# A minibinder against a Hirschia cyclase/dehydrase

Target, a cyclase/dehydrase from Hirschia (possibly a single domain): MTVVTKSIVVPYRAKQMLELVSDVKSYPEFIPWIRSLKVVSEADSEAGWEGRATAAVGFKGFSETFTTDVKKSLLENKVNVQLVKGPFKYLENSWQFSDHEKGCEVDFKIRFEFSNFLLHALMKANFNRAVTVLMDVFIEEARKRYSE

Starting binder, 69 residues: DGWDEFMAVFFVVLERLKGNTEKLSPDGVEVYEMALAALERFRETATGRERAAIDDNIAYLRRRLAANQ

Co-folded model of the target and the binder:
């Protein structure tokens, strides 16, 4: 089991980033490797939102499906994602958003395990690059949504 | 690009784990060749079990590409 964290500060409000990251239905519109995403069940509440989503993740002519449970907490300004079905033995991540003088601190944490040794070693060695790519995608979408 | 190389290795290893032996399209061949080149580079600094796993997958990729012709 590998656990990794990364924190950055972005020039948007914590609420804005919470809404962006929790808007999983829009992911295929701006995340290059997500070909499609279907929310198979969901529920709104005063506490936030919960859903189960199946995404097709692709690269060139190859594709894999991932099913995840997603929980949005309005109180904690947090998004939790847990793998239900996919090519990992275990995958869980969380996004924590906190207001900051210069906008919002984004704290990303991921826990993962592959049954395949090479995939596990590959992901562990490339973690910082993978998270940087992911965060850059969200930051660019935030710019499109929230910049004047 | 390091992201493309990561994705290529990731999907190629997944295809192997699924046992997929279907003929590769030209795009598929390109991805398999990218993964092979990436693994050969990763091998340069790998040791022990990691190096053995890389060598095993390099051998697989070479066989897979040869069989596709």
């Amino acid at each position: 089991m590998t656990v990794v964290t990364k924190s950055i500060v972005v020039p948007y409000r914590a609420k804005q980033m919470l809404e962006l990251v929790s808007d999983v239905k829009s992911y295929p519109e701006f995340i290059p490797w997500i070909r499609s995403l279907k929310v198979v069940s969901e529920a709104d509440s005063e506490a936030g939102w919960e859903g189960r989503a199946t995404a097709a993740v692709g690269f060139k002519g190859f594709s894999e499906t991932f099913t995840t449970d997603v929980k949005k907490s309005l109180l904690e300004n947090k998004v939790n994602v847990q793998l239900v079905k996919g090519p990992f033995k275990y995958l869980e991540n969380s996004w924590q958003f906190s207001d900051h003088e210069k906008g919002c601190e984004v704290d990303f944490k991921i826990r993962f395990e592959f049954s395949n040794f090479l995939l596990h070693a590959l992901m562990k060695a490339n973690f910082n690059r993978a998270v940087t790519v992911l965060m850059d995608v969200f930051i660019e979408e935030a710019r499109k949504r929230y910049s004047e | 690009d390091g992201w493309d190389e990561f994705m290529a290795v990731f999907f190629v290893v997944l295809e192997r784990l699924k046992g997929n032996t279907e003929k590769l399209s030209p795009d598929g061949v390109e991805v398999y060749e990218m993964a092979l080149a990436a693994l050969e580079r990763f091998r340069e600094t790998a040791t022990g079990r990691e190096r053995a796993a890389i060598d095993d997958n390099i051998a697989y990729l070479r066989r897979r590409l040869a069989a596709n012709q």

The site was largely hydrophobic. On one side lay the target's strand residues V57–F59 and F62–E64, with K60 in the loop between them. On the other lay its helical residues from F117 to V133, with loop residues W33, P87, F114 and N116 nearby. Binder helix 1 touched both sides, helix 2 mainly met target F59–F62, and helix 3 met target F117 and L118.

Every structure and effect reported here was computed, not measured. Each candidate added binder mutations to the baseline, the best design up to that point, and was compared with it.

## Helix 1 and the flanking position 31

The candidate with F6→W, V13→L and V31→D was predicted to bind much more loosely. W6 no longer touched target L122, while L13 added target L118. D31 formed a salt bridge with target K60 but left F59. A carboxylate beside aromatic rings may have cost more than the bridge repaid, though none of the mutations was tested alone.

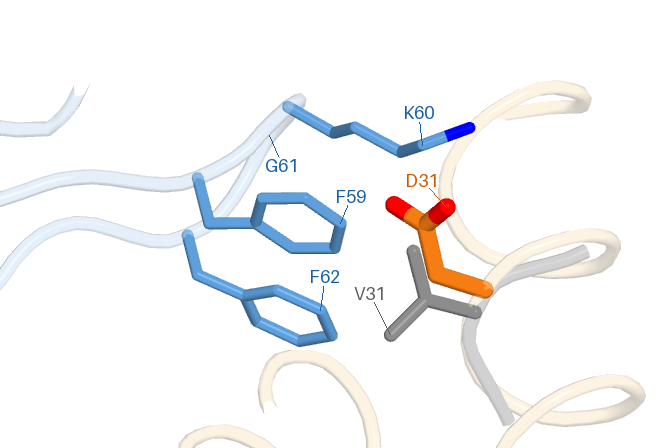
V31→D beside target F59, K60 and F62, with the old side chain gray, the new one orange and target residues blue. In every panel, a dashed line is a polar contact in that particular model; the description keeps to bonds found in a majority of the models.

Relative to the baseline, D4→E, V9→Y and L14→F weakened the predicted association. E4 stayed on target F59, and Y9 spread from target L122 to L118 and L119. F14 lost target L119, and binder L17 left target N116. The added rings may have fitted poorly despite Y9's wider reach.

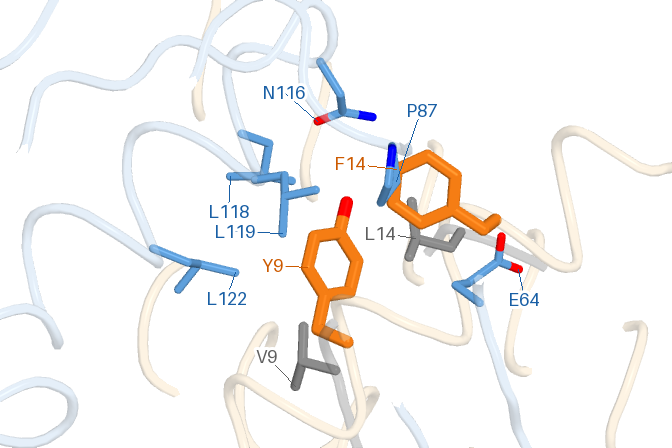
L14→F and V9→Y with target E64, P87, L118, L119 and L122.

The consequence of F6→L and V13→I was stronger predicted binding. L6 kept target M123 and N126 but released L122, while I13 reached target L118 as well as L119. Binder F10 also gained target P87, and binder I54 gained L118. Trimming one side chain and lengthening the other plausibly seated the helix better. This pair became the baseline.

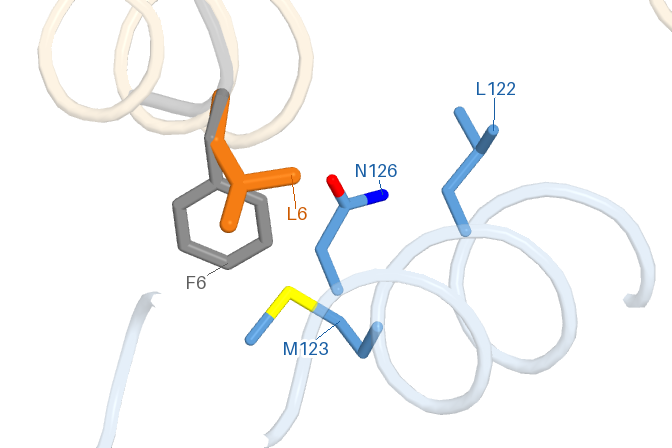
F6→L beside target L122, M123 and N126.

With L6→W and V31→A, the binder was expected to hold the target more loosely. W6 touched the same target residues as leucine, so its bulk brought no new partner. A31 kept target K60 and F62 but, like D31, lost F59, probably leaving that ring less well covered.

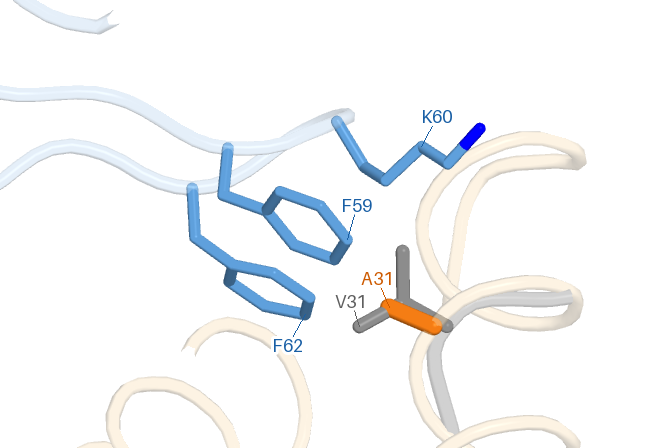
V31→A beside target F59, K60 and F62.

## The target's strands and the start of helix 1

M7→F, F11→L and I13→D greatly weakened the modelled association. F7 added target W33 and V57, but L11 retained only F59 and F62 from the phenylalanine's broad footprint on the target strands. D13 hydrogen-bonded to target N116 and lost L118. Either the smaller residue at 11 or the charge at 13 could have been costly.

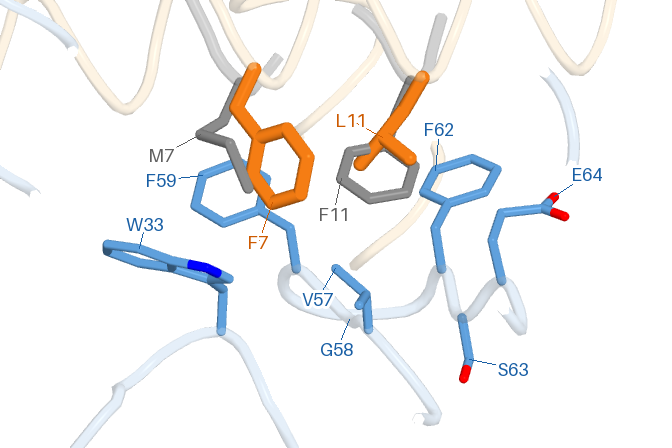
F11→L and M7→F with target W33, V57, F59, F62 and E64.

W3→E and F42→Y roughly preserved predicted binding. E3 gave up target W33 and A130 and kept only V133, while Y42 stayed on target L122. The tryptophan therefore seemed less important than its size suggested.

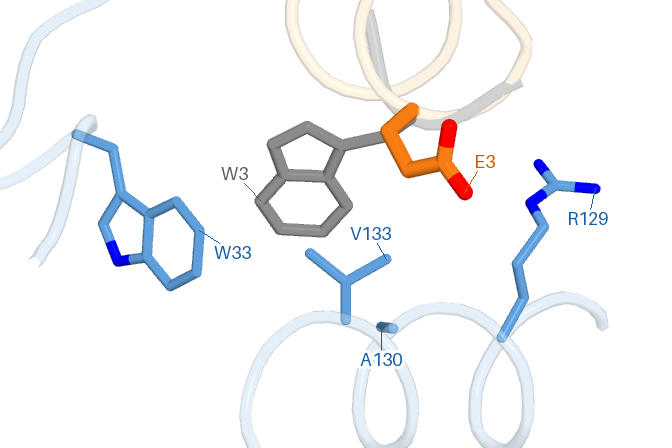
W3→E near target W33, R129, A130 and V133.

The candidate carrying L6→F and M34→A bound more loosely in the prediction. F6 regained target L122, while A34 was too short to hold the methionine's contact with target F59. The result fitted a preference for leucine at 6, a need to cover F59, or both.

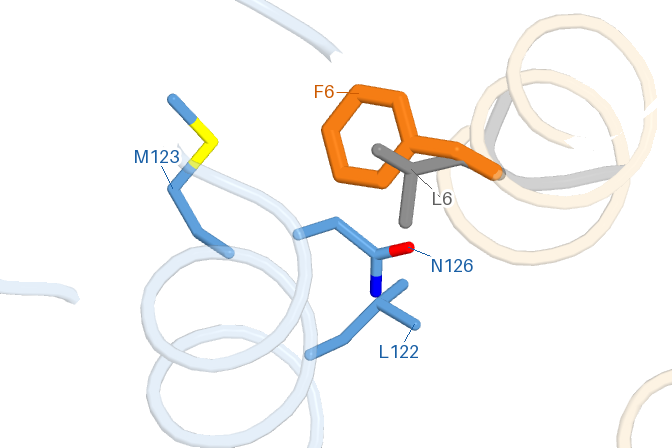
L6→F beside target L122, M123 and N126.

Against the baseline, D4→V and F11→Y left the computed association about the same. V4 touched target F59 as aspartate had. Y11 kept most of the strand contacts and hydrogen-bonded to the backbone of target V57. Retaining the ring probably made this tolerable, and the baseline stayed.

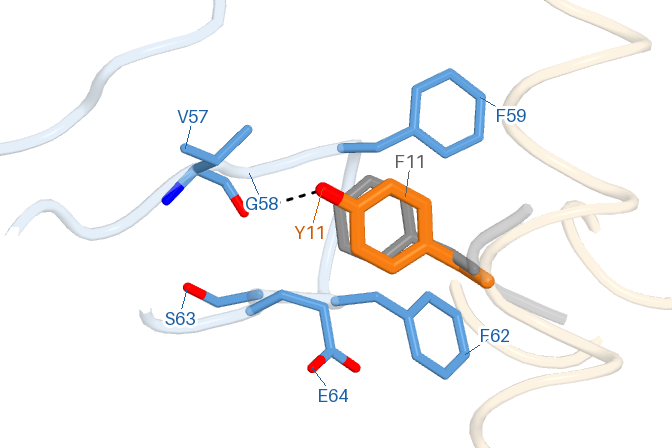
F11→Y against target V57, G58, F59, F62 and E64.

## The rim of the site

K18→F, L24→Y and E50→Q resulted in weaker predicted binding. F18 lost the salt bridge to target E64 and found no steady partner. Y24 only grazed target G61, and Q50 settled against target F117. The missing charge pair was a plausible cause, even though binder E30 gained one with target K60.

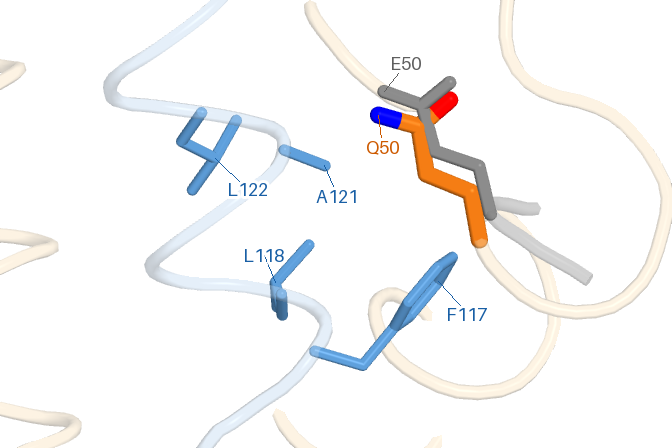
E50→Q near target F117, L118, A121 and L122.

M7→L with V31→Y was predicted to loosen binding. L7 still met target F59, whereas Y31 touched only target K60 and F62. Aspartate, alanine and tyrosine at 31 had now all lost F59, suggesting that valine's compact, branched shape suited this spot.

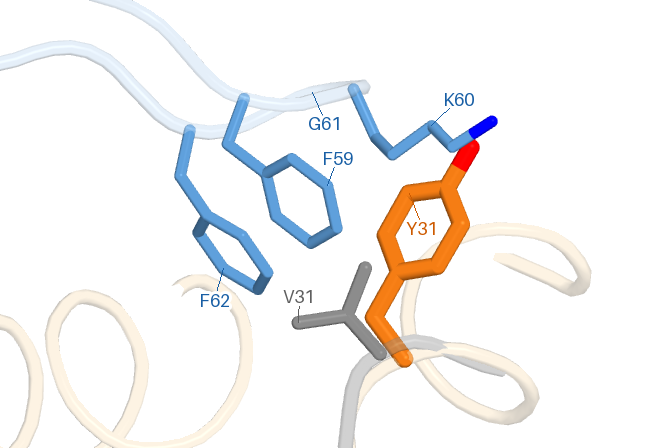
V31→Y beside target F59, K60 and F62.

Compared with the baseline, L17→I and G28→S scarcely altered the predicted association. I17 rested on target N116 as leucine had, and S28 turned a glancing touch on target F62 into a steady one. These small changes at the rim were not carried forward.

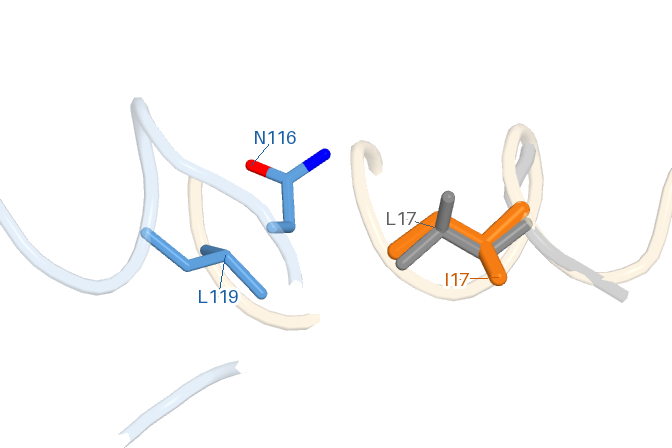
L17→I near target N116 and L119.

## The middle of helix 1

M7→A, I13→A and R49→E weakened computed binding. A7 kept target F59, but A13 lost target L118, and E49 only brushed the target F117 that arginine had lain against. The whole binder also shifted, so the loss could not be traced to one shortened side chain.

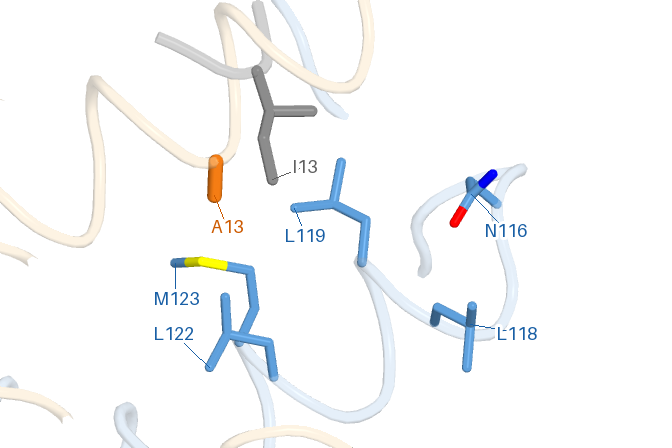
I13→A near target N116, L118, L119 and L122.

The candidate with D4→L, F10→I and I13→R was expected to bind far more loosely. L4 stayed on target F59. I10 lost target P87 and F114, and R13 lost target L118. New salt bridges from binder D1 and E30 to target R129 and K60 did not compensate. As with D13, a charge probably sat badly beside the target's leucines.

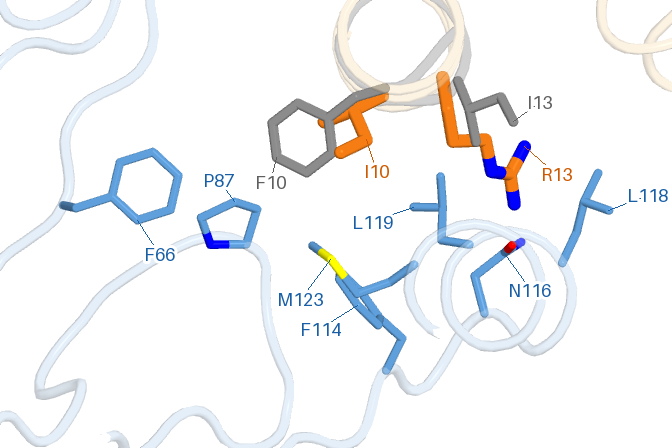
I13→R and F10→I with target P87, F114, L118 and L119.

D4→E, F10→L and F11→Y made little difference to the modelled association. E4 kept target F59, and Y11 again bonded to the target's V57 backbone. L10 exchanged target P87 and F114 for firm contact with L119, which I10 had only skimmed. Position 10 thus appeared able to do without a ring.

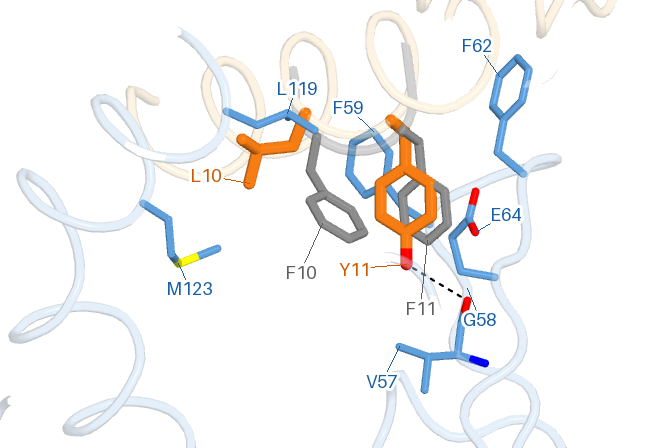
F11→Y and F10→L with target V57, F59, F62, L119 and M123.

## Helix 3 and the rest of the interface

The predicted consequence of G28→L and R49→F was weaker binding. L28 met target G61 and F62, and F49 stayed on target F117. The contacts did not explain the decline, although leucine may have crowded a place where glycine and serine fitted.

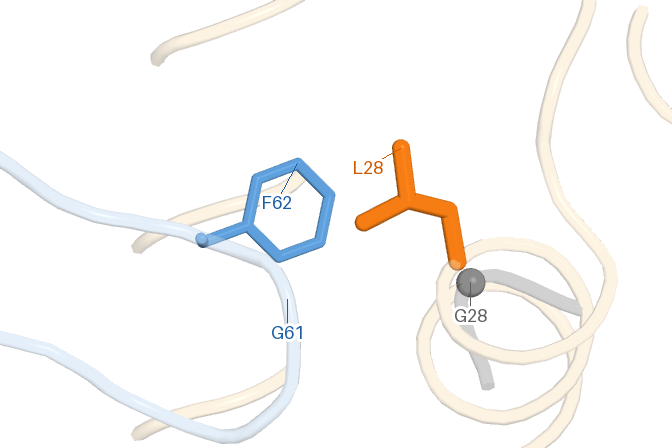
G28→L beside target G61 and F62.

With G2→E, A53→L and I54→A, the binder was predicted to hold the target more tightly. E2 formed a salt bridge with target R129. L53 covered target F117 as well as L118, while A54 withdrew almost entirely from L118. Binder M7, A8 and V9 also gained target W33, F59 and L122, respectively. The charge pair and the repacking may both have helped, and all three mutations entered the baseline.

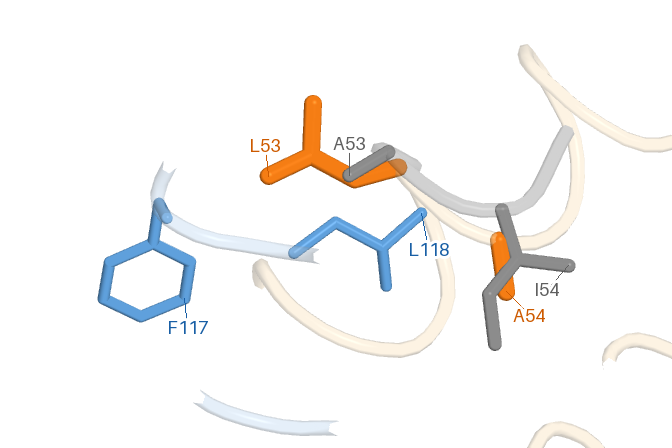
A53→L and I54→A against target F117 and L118.

Relative to this baseline, M7→L, L17→Q and E40→Q left the predicted association essentially unchanged. L7 lost target W33 but kept F59, and Q17 added a hydrogen bond to target N116. Position 40 had no steady target contact before or after.

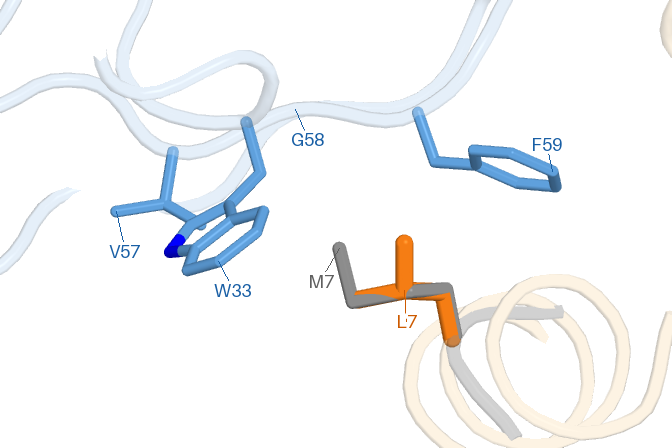
M7→L near target W33, V57, G58 and F59.

M7→L and L17→Q without the mutation at 40 also preserved computed binding, with the same contact changes. E40→Q therefore seemed immaterial. The tolerance of L7 also pointed to V31→Y as the likelier liability in their earlier pairing.

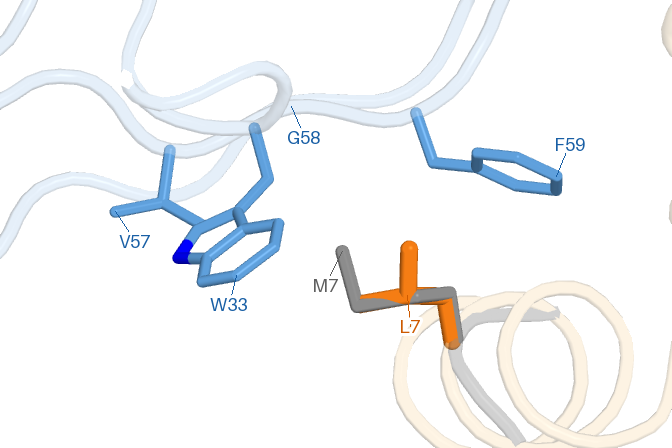
M7→L beside target W33, V57 and F59.

The candidate with M34→H and L53→I bound much more loosely in the prediction. H34, like A34, lost target F59. I53 kept target F117 and L118, although its β-branching is less suited to a helix. Binder A8 also left F59, and binder L6 left target M123. Uncovering F59 was a plausible cause, but the two mutations were not separated.

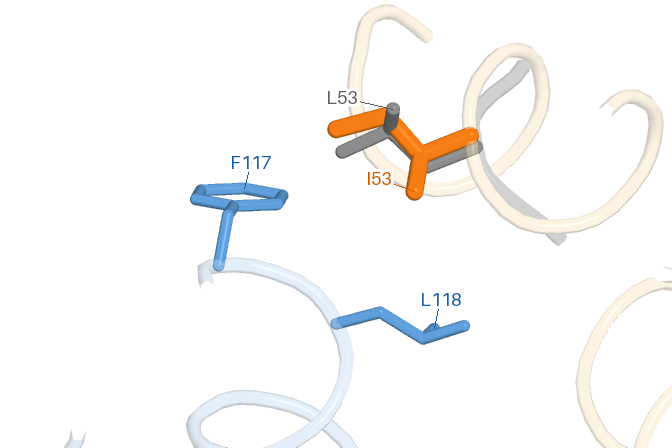
L53→I against target F117 and L118.

## What the predictions favored

The best design carried G2→E, F6→L, V13→I, A53→L and I54→A. Its interface was confidently modelled, and it was predicted to bind more tightly than the start.

Final binder: DEWDELMAVFFVILERLKGNTEKLSPDGVEVYEMALAALERFRETATGRERALADDNIAYLRRRLAANQ

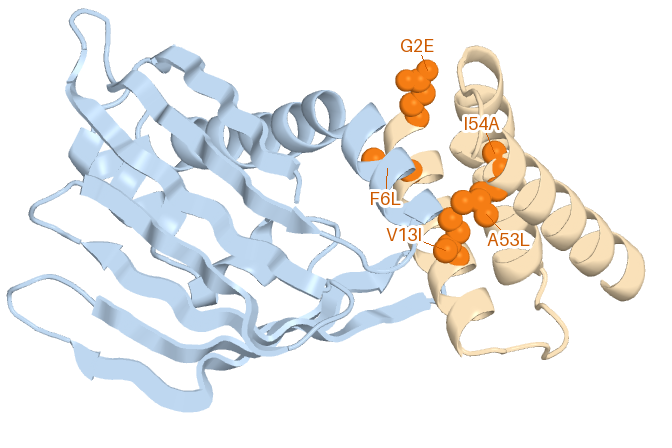
The final complex, with the target pale blue, the binder pale orange and side chains that differ from the start as orange spheres.

On the target's strands, the predictions favored an aromatic ring at binder position 11, either F or Y, with V31 and M34 covering target F59. On the helical side, they favored mid-sized aliphatic residues: L6 against target M123 and N126, I13 against L118 and L119, and L53, accompanied by A54, against F117 and L118. L14 and either F or L at 10 filled the space between. Binder E2 and K18 supplied complementary charges for target R129 and E64.

Binder positions 3, 4, 7 and 17 tolerated some variation. The changes to avoid, mostly inferred from combined mutations, were a charge at 13 or 31, rings at 6, 14 or 31, bulk at 28, and anything that uncovered target F59. Added salt bridges or hydrogen bonds did not rescue predicted binding when this central packing was lost.